Interviewer: The target is a bacterial nucleotidyltransferase domain-containing protein: MAATLTRDVEEVRRIVLDALRGQAARVFLFGSYARGEARPTSDIDVAILPVAPLTRGTLSLLRERLEESSVASEVDLVDLSDADEALRARVFQEGIEWSASGSV

The starting binder is this nanobody, numbered sequentially along its chain: QVQLVESGGGLVRPGGSLRLSCAASGSISSFDAMGWYRQAPGKQRELVARINSIGGTLYADSVKGRFTISRDNAKNAVYLQMNSLKPEDTAVYYCNAISTGGYYTQYWGQGTQVTVSS

The predicted pose of the binder on its target:
């Protein structure tokens, strides 16, 4: 239970950052995991903020990689360029930026 | 092993102020988020304030405008300035930190008592 929870987030981080390698984008974990409130059934919420246009197909391939991965948790991938103001604000207020430690 | 150590709790009159501090002991490159929770006797632990590594903050509605969270990234420390304290703020305040560089890991302090009373 606890080990599966911690492994899923680490695996999602690796998949997402690998898929965005070489692209100008910021990546955030948000939602219950970022707030320290996650349960075993919680979704893993990930937000992507493109700083420059992504290569066409990048996000659809990333969604496919996540669906085909060993990650048991549901992953909710959000493109912040399409998000409303409330969601963008929420991500910046509570989110954990993954791209900051290894900025691309 | 990482330990979070809180300080700054105590007894204060209504309307008074306290400043809580939490510092990490041990070796870890950095925390992605830090924050404060509180628990009053017989109640569930609740979020008070949280700050992420890019300066984003989140506050419980009951403390907005009265409490301010801040962090010192170089020291892996987080602070809570508590102004206009009310008896309802009486609780044990716990420091919390999250790291996602490896496994998703939460760290908790042992807590510091805050008592607001005449």
């Amino acid at each position: 239970m606890a080990a599966t929870l911690t492994r899923d987030v680490e695996e999602v981080r690796r998949i997402v950052l690998d898929a965005l390698r070489g692209q100008a984008a910021r990546v955030f974990l948000f939602g219950s995991y970022a707030r320290g409130e996650a349960r075993p059934t919680s979704d893993i919420d990930v937000a992507i903020l493109p700083v420059a246009p992504l290569t066409r197909g990048t996000l659809s391939l990333l969604r496919e990689r996540l669906e085909e991965s060993s990650v048991a948790s549901e992953v909710d991938l959000v493109d912040l360029s399409d998000a409303d103001e409330a969601l963008r604000a929420r991500v910046f207020q509570e989110g954990i930026e993954w791209s900051a430690s290894g900025s691309v | 092993q990482v330990q979070l150590v809180e300080s700054g709790g105590g007894l204060v009159r209504p309307g008074g102020s306290l400043r809580l501090s939490c510092a990490a002991s041990g070796s870890i490159s950095s925390f992605d988020a830090m924050g404060w929770y509180r628990q009053a006797p017989g109640k569930q632990r609740e979020l008070v304030a949280r700050i992420n590594s890019i300066g984003g903050t989140l506050y419980a509605d009951s403390v907005k405008g009265r409490f301010t969270i801040s962090r010192d990234n170089a020291k892996n420390a987080v602070y809570l300035q508590m102004n206009s304290l009310k008896p309802e703020d009486t609780a044990v305040y716990y420091c919390n930190a999250i790291s996602t560089g490896g496994y998703y890991t939460q760290y908790w302090g042992q807590g510091t008592q805050v008592t607001v009373s005449s």

Designer: All structures and binding outcomes here are computed predictions, not measurements.

Interviewer: Binder Y104, in CDR3, lies against target V9 and Y33 and hydrogen-bonds to the Y33 backbone. What does Y104P do?

Designer: It ranks far lower than the starting design, which remains our template. The nanobody can no longer be placed reliably. Proline removes the aromatic ring and hydroxyl and constrains the backbone, any of which could matter.

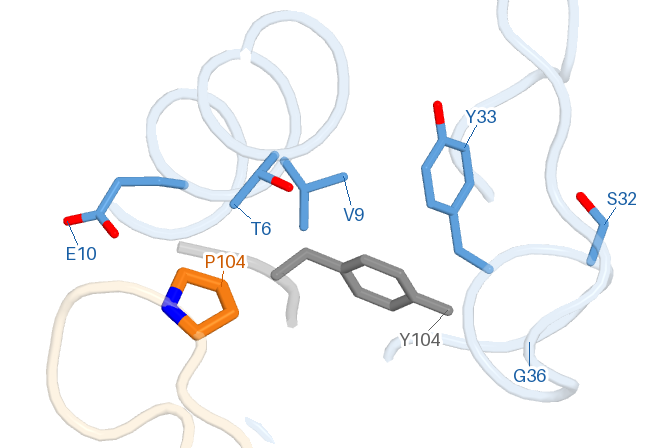
Y104P near target V9, Y33 and G36, with the old side chain gray, the new one orange and target residues blue. Here and below, any dashes link polar atoms that lie close in one sampled model; only those that persist from model to model count as bonds in the text.

Interviewer: And Y103E+Q106V? In CDR3, Y103 touches target T6, R7 and E10, while binder Q106 meets target G36 and hydrogen-bonds to its backbone.

Designer: The pair ranks higher and becomes the template. E103 touches target T4, while V106 contacts target L5 and G36 and forms a backbone-to-backbone hydrogen bond with A3. Binder Y37 gains a hydrogen bond to target E37. An acid may suit the area around target R7, and valine favors an extended backbone, but neither swap can take sole credit.

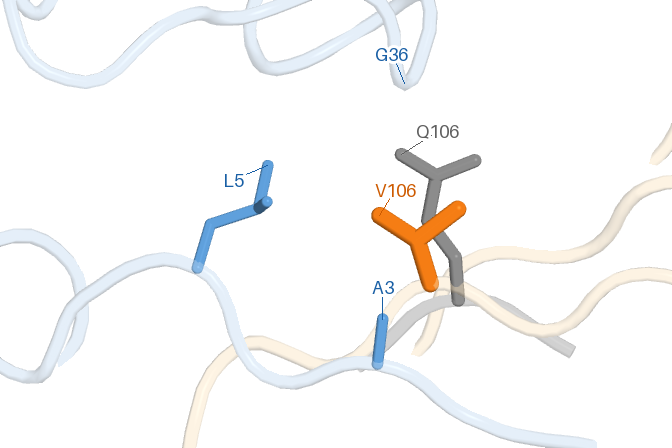
Q106V beside target A3, L5 and G36.

Interviewer: Binder L58, in CDR2, only grazes target R35, Q93 and E94. How does L58T fare?

Designer: It is a predicted gain, and joins the template. T58 merely brushes target Q93, but binder R50 gains a salt bridge to target E37, binder I54 reaches target F92, and binder T57 makes a backbone hydrogen bond to target Q93. The smaller side chain may let CDR2 settle better, though a few other contacts go.

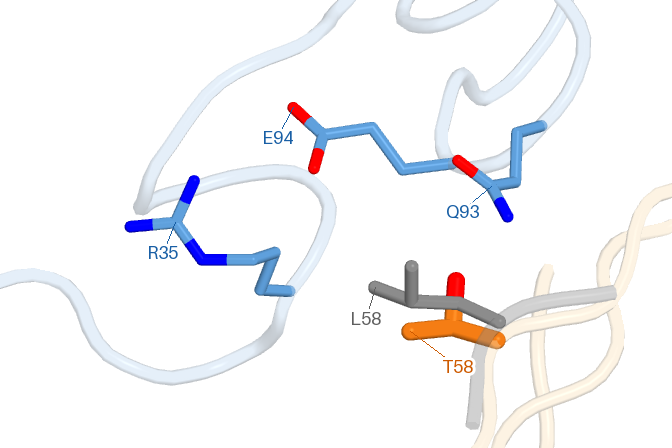
L58T with target R35, Q93 and E94.

Interviewer: What about S53I, where the CDR2 serine lightly touches target E97?

Designer: That variant ranks far worse. I53 finds no lasting partner, and binder T57 loses its bond to target Q93. A bulky, branched side chain probably fits this part of the loop poorly.

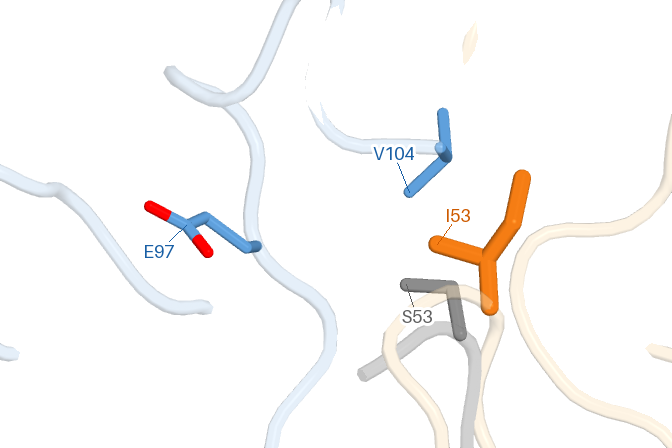
S53I near target E97 and V104.

Interviewer: Binder S29, in CDR1, has no consistent target contact. What happens with S29E?

Designer: It ranks about level, so the template keeps serine. Glutamate finds no steady partner either, which probably explains the indifference.

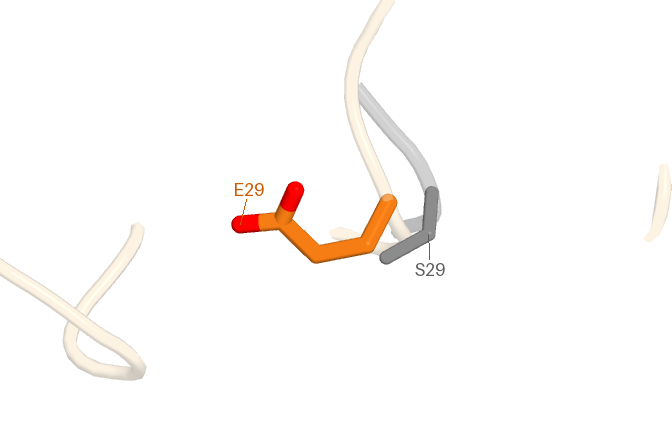
S29E, with no target residue close enough to draw.

Interviewer: Take A33H+I98M. Binder A33 rests on target I96, and binder I98 on target R35, G36 and I96.

Designer: The predicted loss is large. H33 keeps target I96 and hydrogen-bonds to the backbone of target V104, but M98 only skims the surface, and binder T100 loses its contact with target I96. Reshaping both side chains seems to loosen the hydrophobic cluster there.

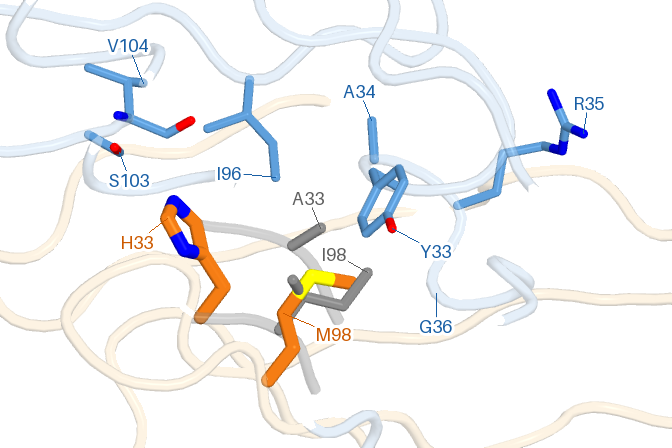
A33H+I98M around target R35, G36, I96 and V104.

Interviewer: How about R50S+Y104R? Binder R50 bridges to target E37 and lies along R35, bonding to its backbone despite their like charges. Binder Y104 sits on target V9 and Y33.

Designer: It ranks far lower, with no dependable binding position. Serine cannot make the salt bridge, and arginine puts a charge where a ring was packed, so either could be responsible.

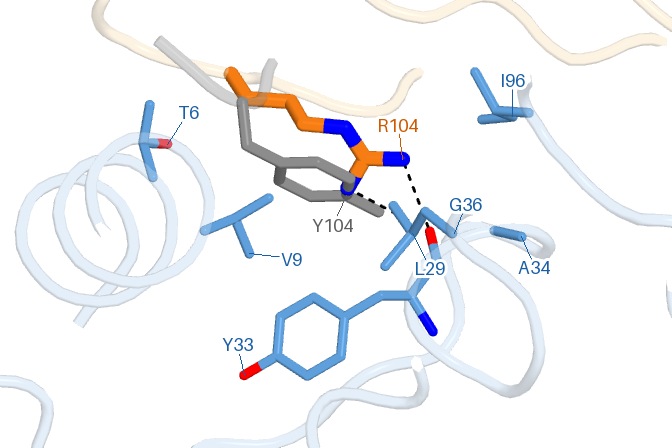
Y104R among target V9, L29, Y33 and I96.

Interviewer: Y104E+Y107V replaces that same tyrosine on target V9 and Y33, plus binder Y107, which has no regular partner. What follows?

Designer: A large predicted loss, and again the complex has no trustworthy arrangement. Glutamate is probably a poor substitute against those largely nonpolar side chains, although Y107V may contribute.

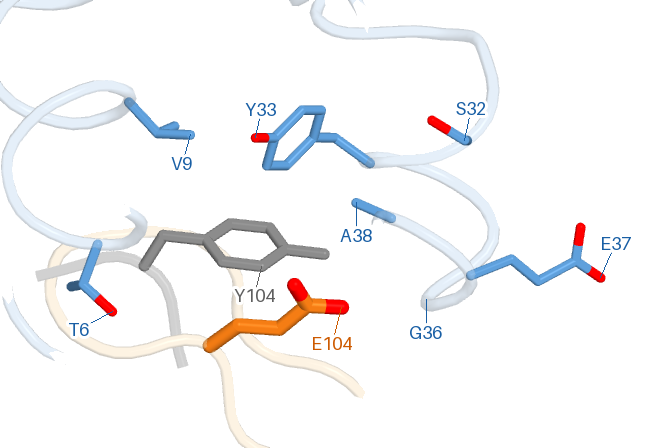
Y104E near target V9, Y33 and E37.

Interviewer: Binder G102, in CDR3, just brushes target E10. What does G102K give?

Designer: It ranks lower. Lysine also just brushes target E10, forming no salt bridge, and binder I54 and T57 lose their contacts with target F92 and Q93. The loop may depend on glycine's flexibility.

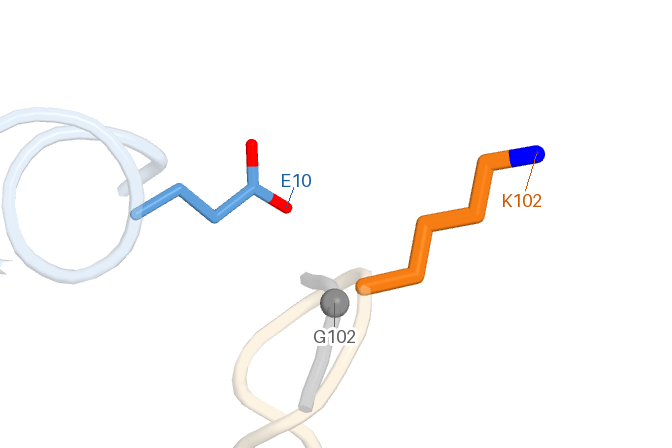
G102K beside target E10.

Interviewer: And V106A? In the current template, binder V106 makes only glancing contact with target M1, A2, A3 and G36.

Designer: Alanine ranks far worse. It holds no steady contact, and the three interactions that arrived with L58T, to target E37, F92 and Q93, disappear. Valine may help position the nanobody more than its light contacts suggest.

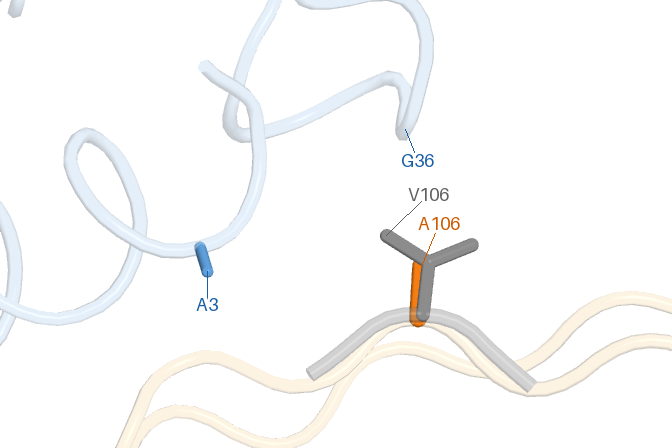
V106A with target A3 and G36.

Interviewer: Consider A33P+Y107H. Binder A33 touches target I96, while binder Y107 has no stable contact.

Designer: This ranks far below the template. P33 still meets target I96 and H107 stays unengaged, but binder T100 loses its hydrogen bond to target W98, and binder E103 its salt bridge to target R7. Proline might disturb the neighboring CDR3, though the swaps cannot be separated.

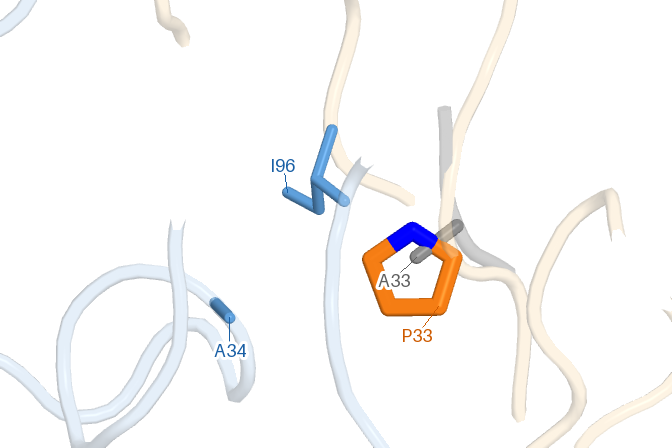
A33P near target A34 and I96.

Interviewer: What of R50H+T57M? Binder R50 engages target R35 and E37, and binder T57 has its backbone bond to target Q93.

Designer: They bring a large predicted loss. H50 still touches target R35 but lacks the hydrogen bond and salt bridge, and M57 only grazes target Q93. Histidine, shorter and mostly neutral, probably cannot do arginine's job, but either swap could be costly.

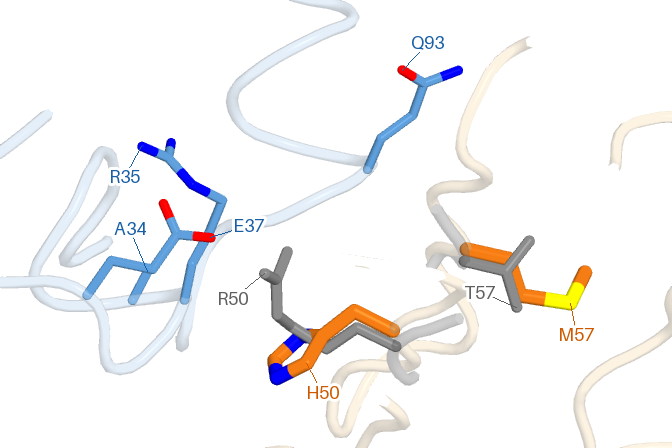
R50H+T57M with target R35, E37 and Q93.

Interviewer: G102Y+V106E changes two light contacts, the glycine's with target E10 and the valine's with the target's N-terminus and G36. Where does it rank?

Designer: Far lower. Y102 hardly engages target E10, and although E106 rests on target G36, the CDR2 links to target E37, F92 and Q93 gained with L58T are lost. Changes in CDR3 may shift how the whole nanobody sits.

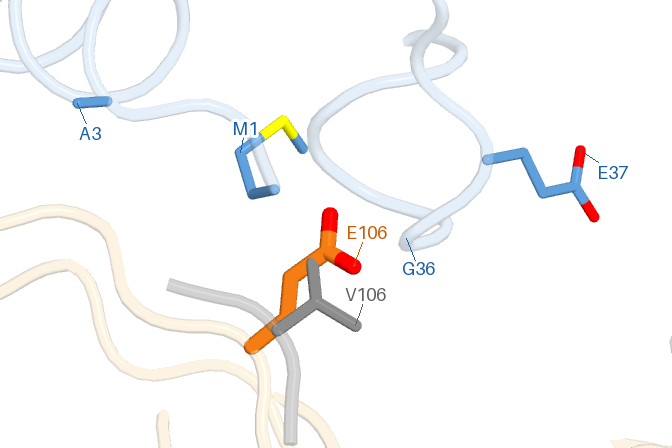
V106E near target M1, A3, G36 and E37.

Interviewer: And T57S+Y104R, changing the threonine bonded to target Q93 and the tyrosine on target V9 and Y33?

Designer: The variant ranks far worse and yields no reliable placement. It shares that with the other variants lacking binder Y104, which points toward the tyrosine without clearing T57S.

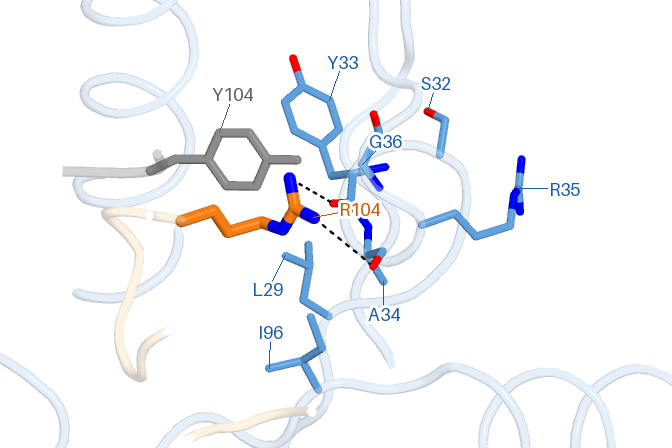
Y104R with target L29, Y33, R35 and I96.

Interviewer: What does V106N do to the valine skimming the target's N-terminus and G36?

Designer: It gives a predicted loss. N106 hydrogen-bonds to the backbone of target G36, yet the same CDR2 links to target E37, F92 and Q93 go. The local bond apparently does not repay that cost.

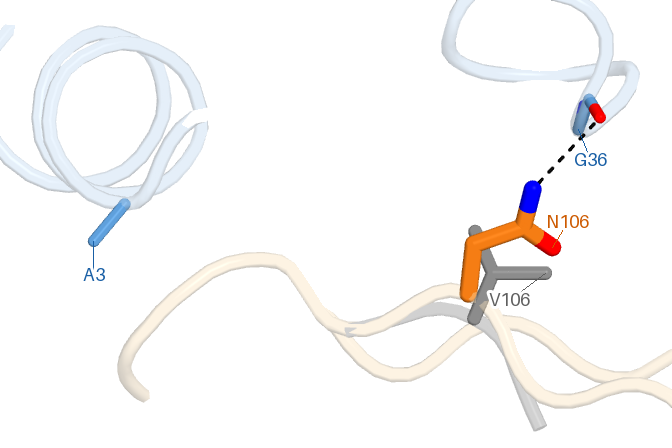
V106N beside target A3 and G36.

Interviewer: In I98V+G102Y, the isoleucine starts against target R35, G36 and I96, and the glycine barely reaches target E10. The result?

Designer: It ranks worse. V98 retains only target I96, Y102 stays marginal, and the binder loses its R50 salt bridge and T57 bond, despite new hydrogen bonds to target R13 and T4. Valine may be too short to span the patch, though its effect is not isolated.

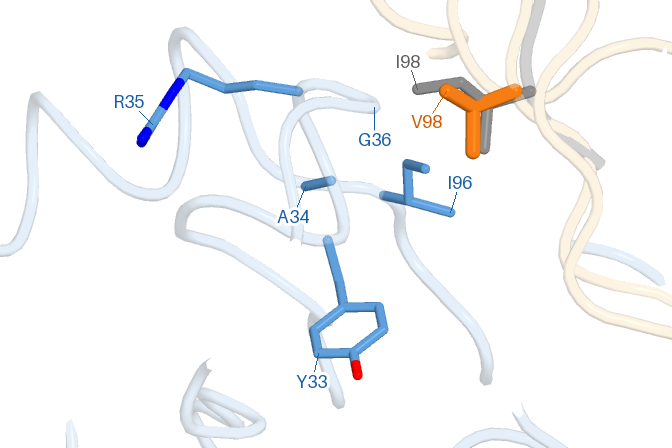
I98V near target R35, G36 and I96.

Interviewer: How does I54F+V106Q compare? Binder I54 touches target F92, and binder V106 lies loosely by the target's N-terminus and G36.

Designer: It ranks lower. F54 spreads over target F28, F92, G95 and E97, and Q106 bonds to the backbones of target A3 and G36. However, the binder's R50 salt bridge and T57 bond vanish, which may outweigh the additions.

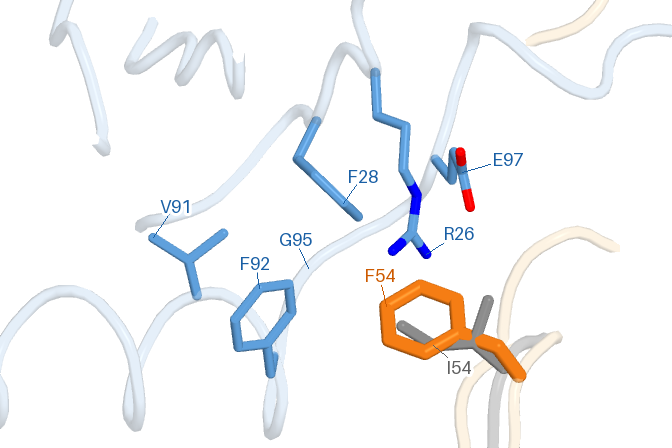
I54F among target F28, F92, G95 and E97.

Interviewer: What about T58L+G101Y? Binder T58 brushes target Q93, and binder G101 brushes target R13.

Designer: That is a predicted loss. Neither new side chain makes firm contact, and the three interactions gained with L58T disappear. This fits a preference for threonine at 58, although G101Y may also matter.

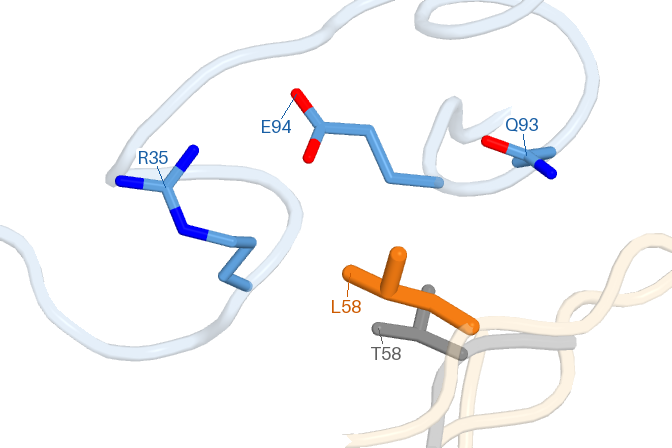
T58L with target R35, Q93 and E94.

Interviewer: And G56R+S99Y? Binder G56 grazes target F92 and Q93, while binder S99 has no consistent partner.

Designer: The pair ranks better and becomes the template. R56 lies against target F92 and Q93, while Y99 has no steady contact. Binder S53 now touches target I96, binder T58 hydrogen-bonds to target Q93, and binder T100 gains a backbone bond to target R13. Arginine's long side chain plausibly adds packing, but Y99 could help by shaping CDR3.

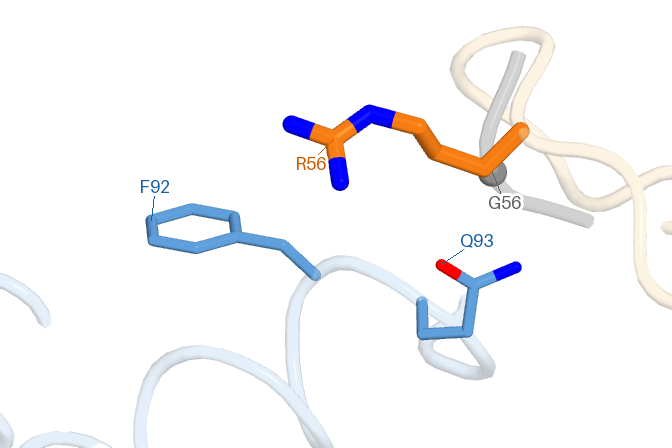
G56R beside target F92 and Q93.

Interviewer: Which design ranks best overall?

Designer: The one carrying G56R+L58T+S99Y+Y103E+Q106V. It ranks far higher than the start, and its interface is predicted with confidence. Its sequence is: QVQLVESGGGLVRPGGSLRLSCAASGSISSFDAMGWYRQAPGKQRELVARINSIGRTTYADSVKGRFTISRDNAKNAVYLQMNSLKPEDTAVYYCNAIYTGGEYTVYWGQGTQVTVSS

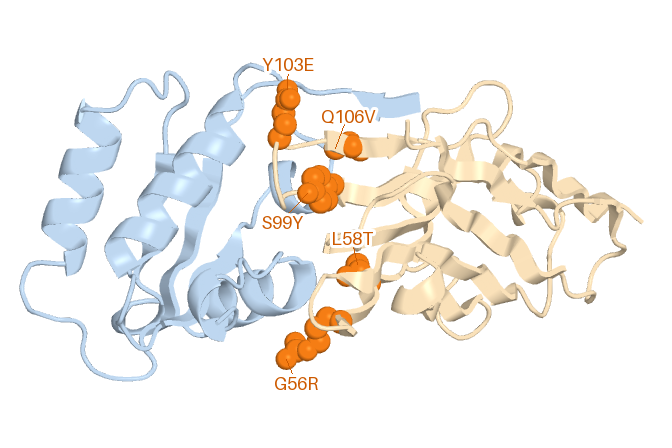
The final complex, with the target pale blue, the binder pale orange and side chains that differ from the start as orange spheres.

Interviewer: So what does this target want from a binder?

Designer: The predictions favor a close fit around target I96, supplied by binder D32, A33, S53, I98 and T100, and a tyrosine at binder 104 against target V9 and Y33. They favor a long, positive side chain at binder 50 for target E37, with framework Y37 hydrogen-bonding alongside. Around target F92 and Q93, the best design uses hydrogen bonds from binder N52, T57 and the small, polar T58, plus packing from R56. In CDR3, it has an acid at 103 for target R7 and valine at 106, whose backbone pairs with target A3. The preferences at binder 33, 50, 56, 57, 98 and 103 rest on paired swaps, so they are less certain.

The predictions disfavor replacing binder Y104, putting isoleucine at 53, enlarging G102, or making 106 smaller or polar. They also disfavor added local contacts that come at the expense of CDR2's links to target E37 and Q93.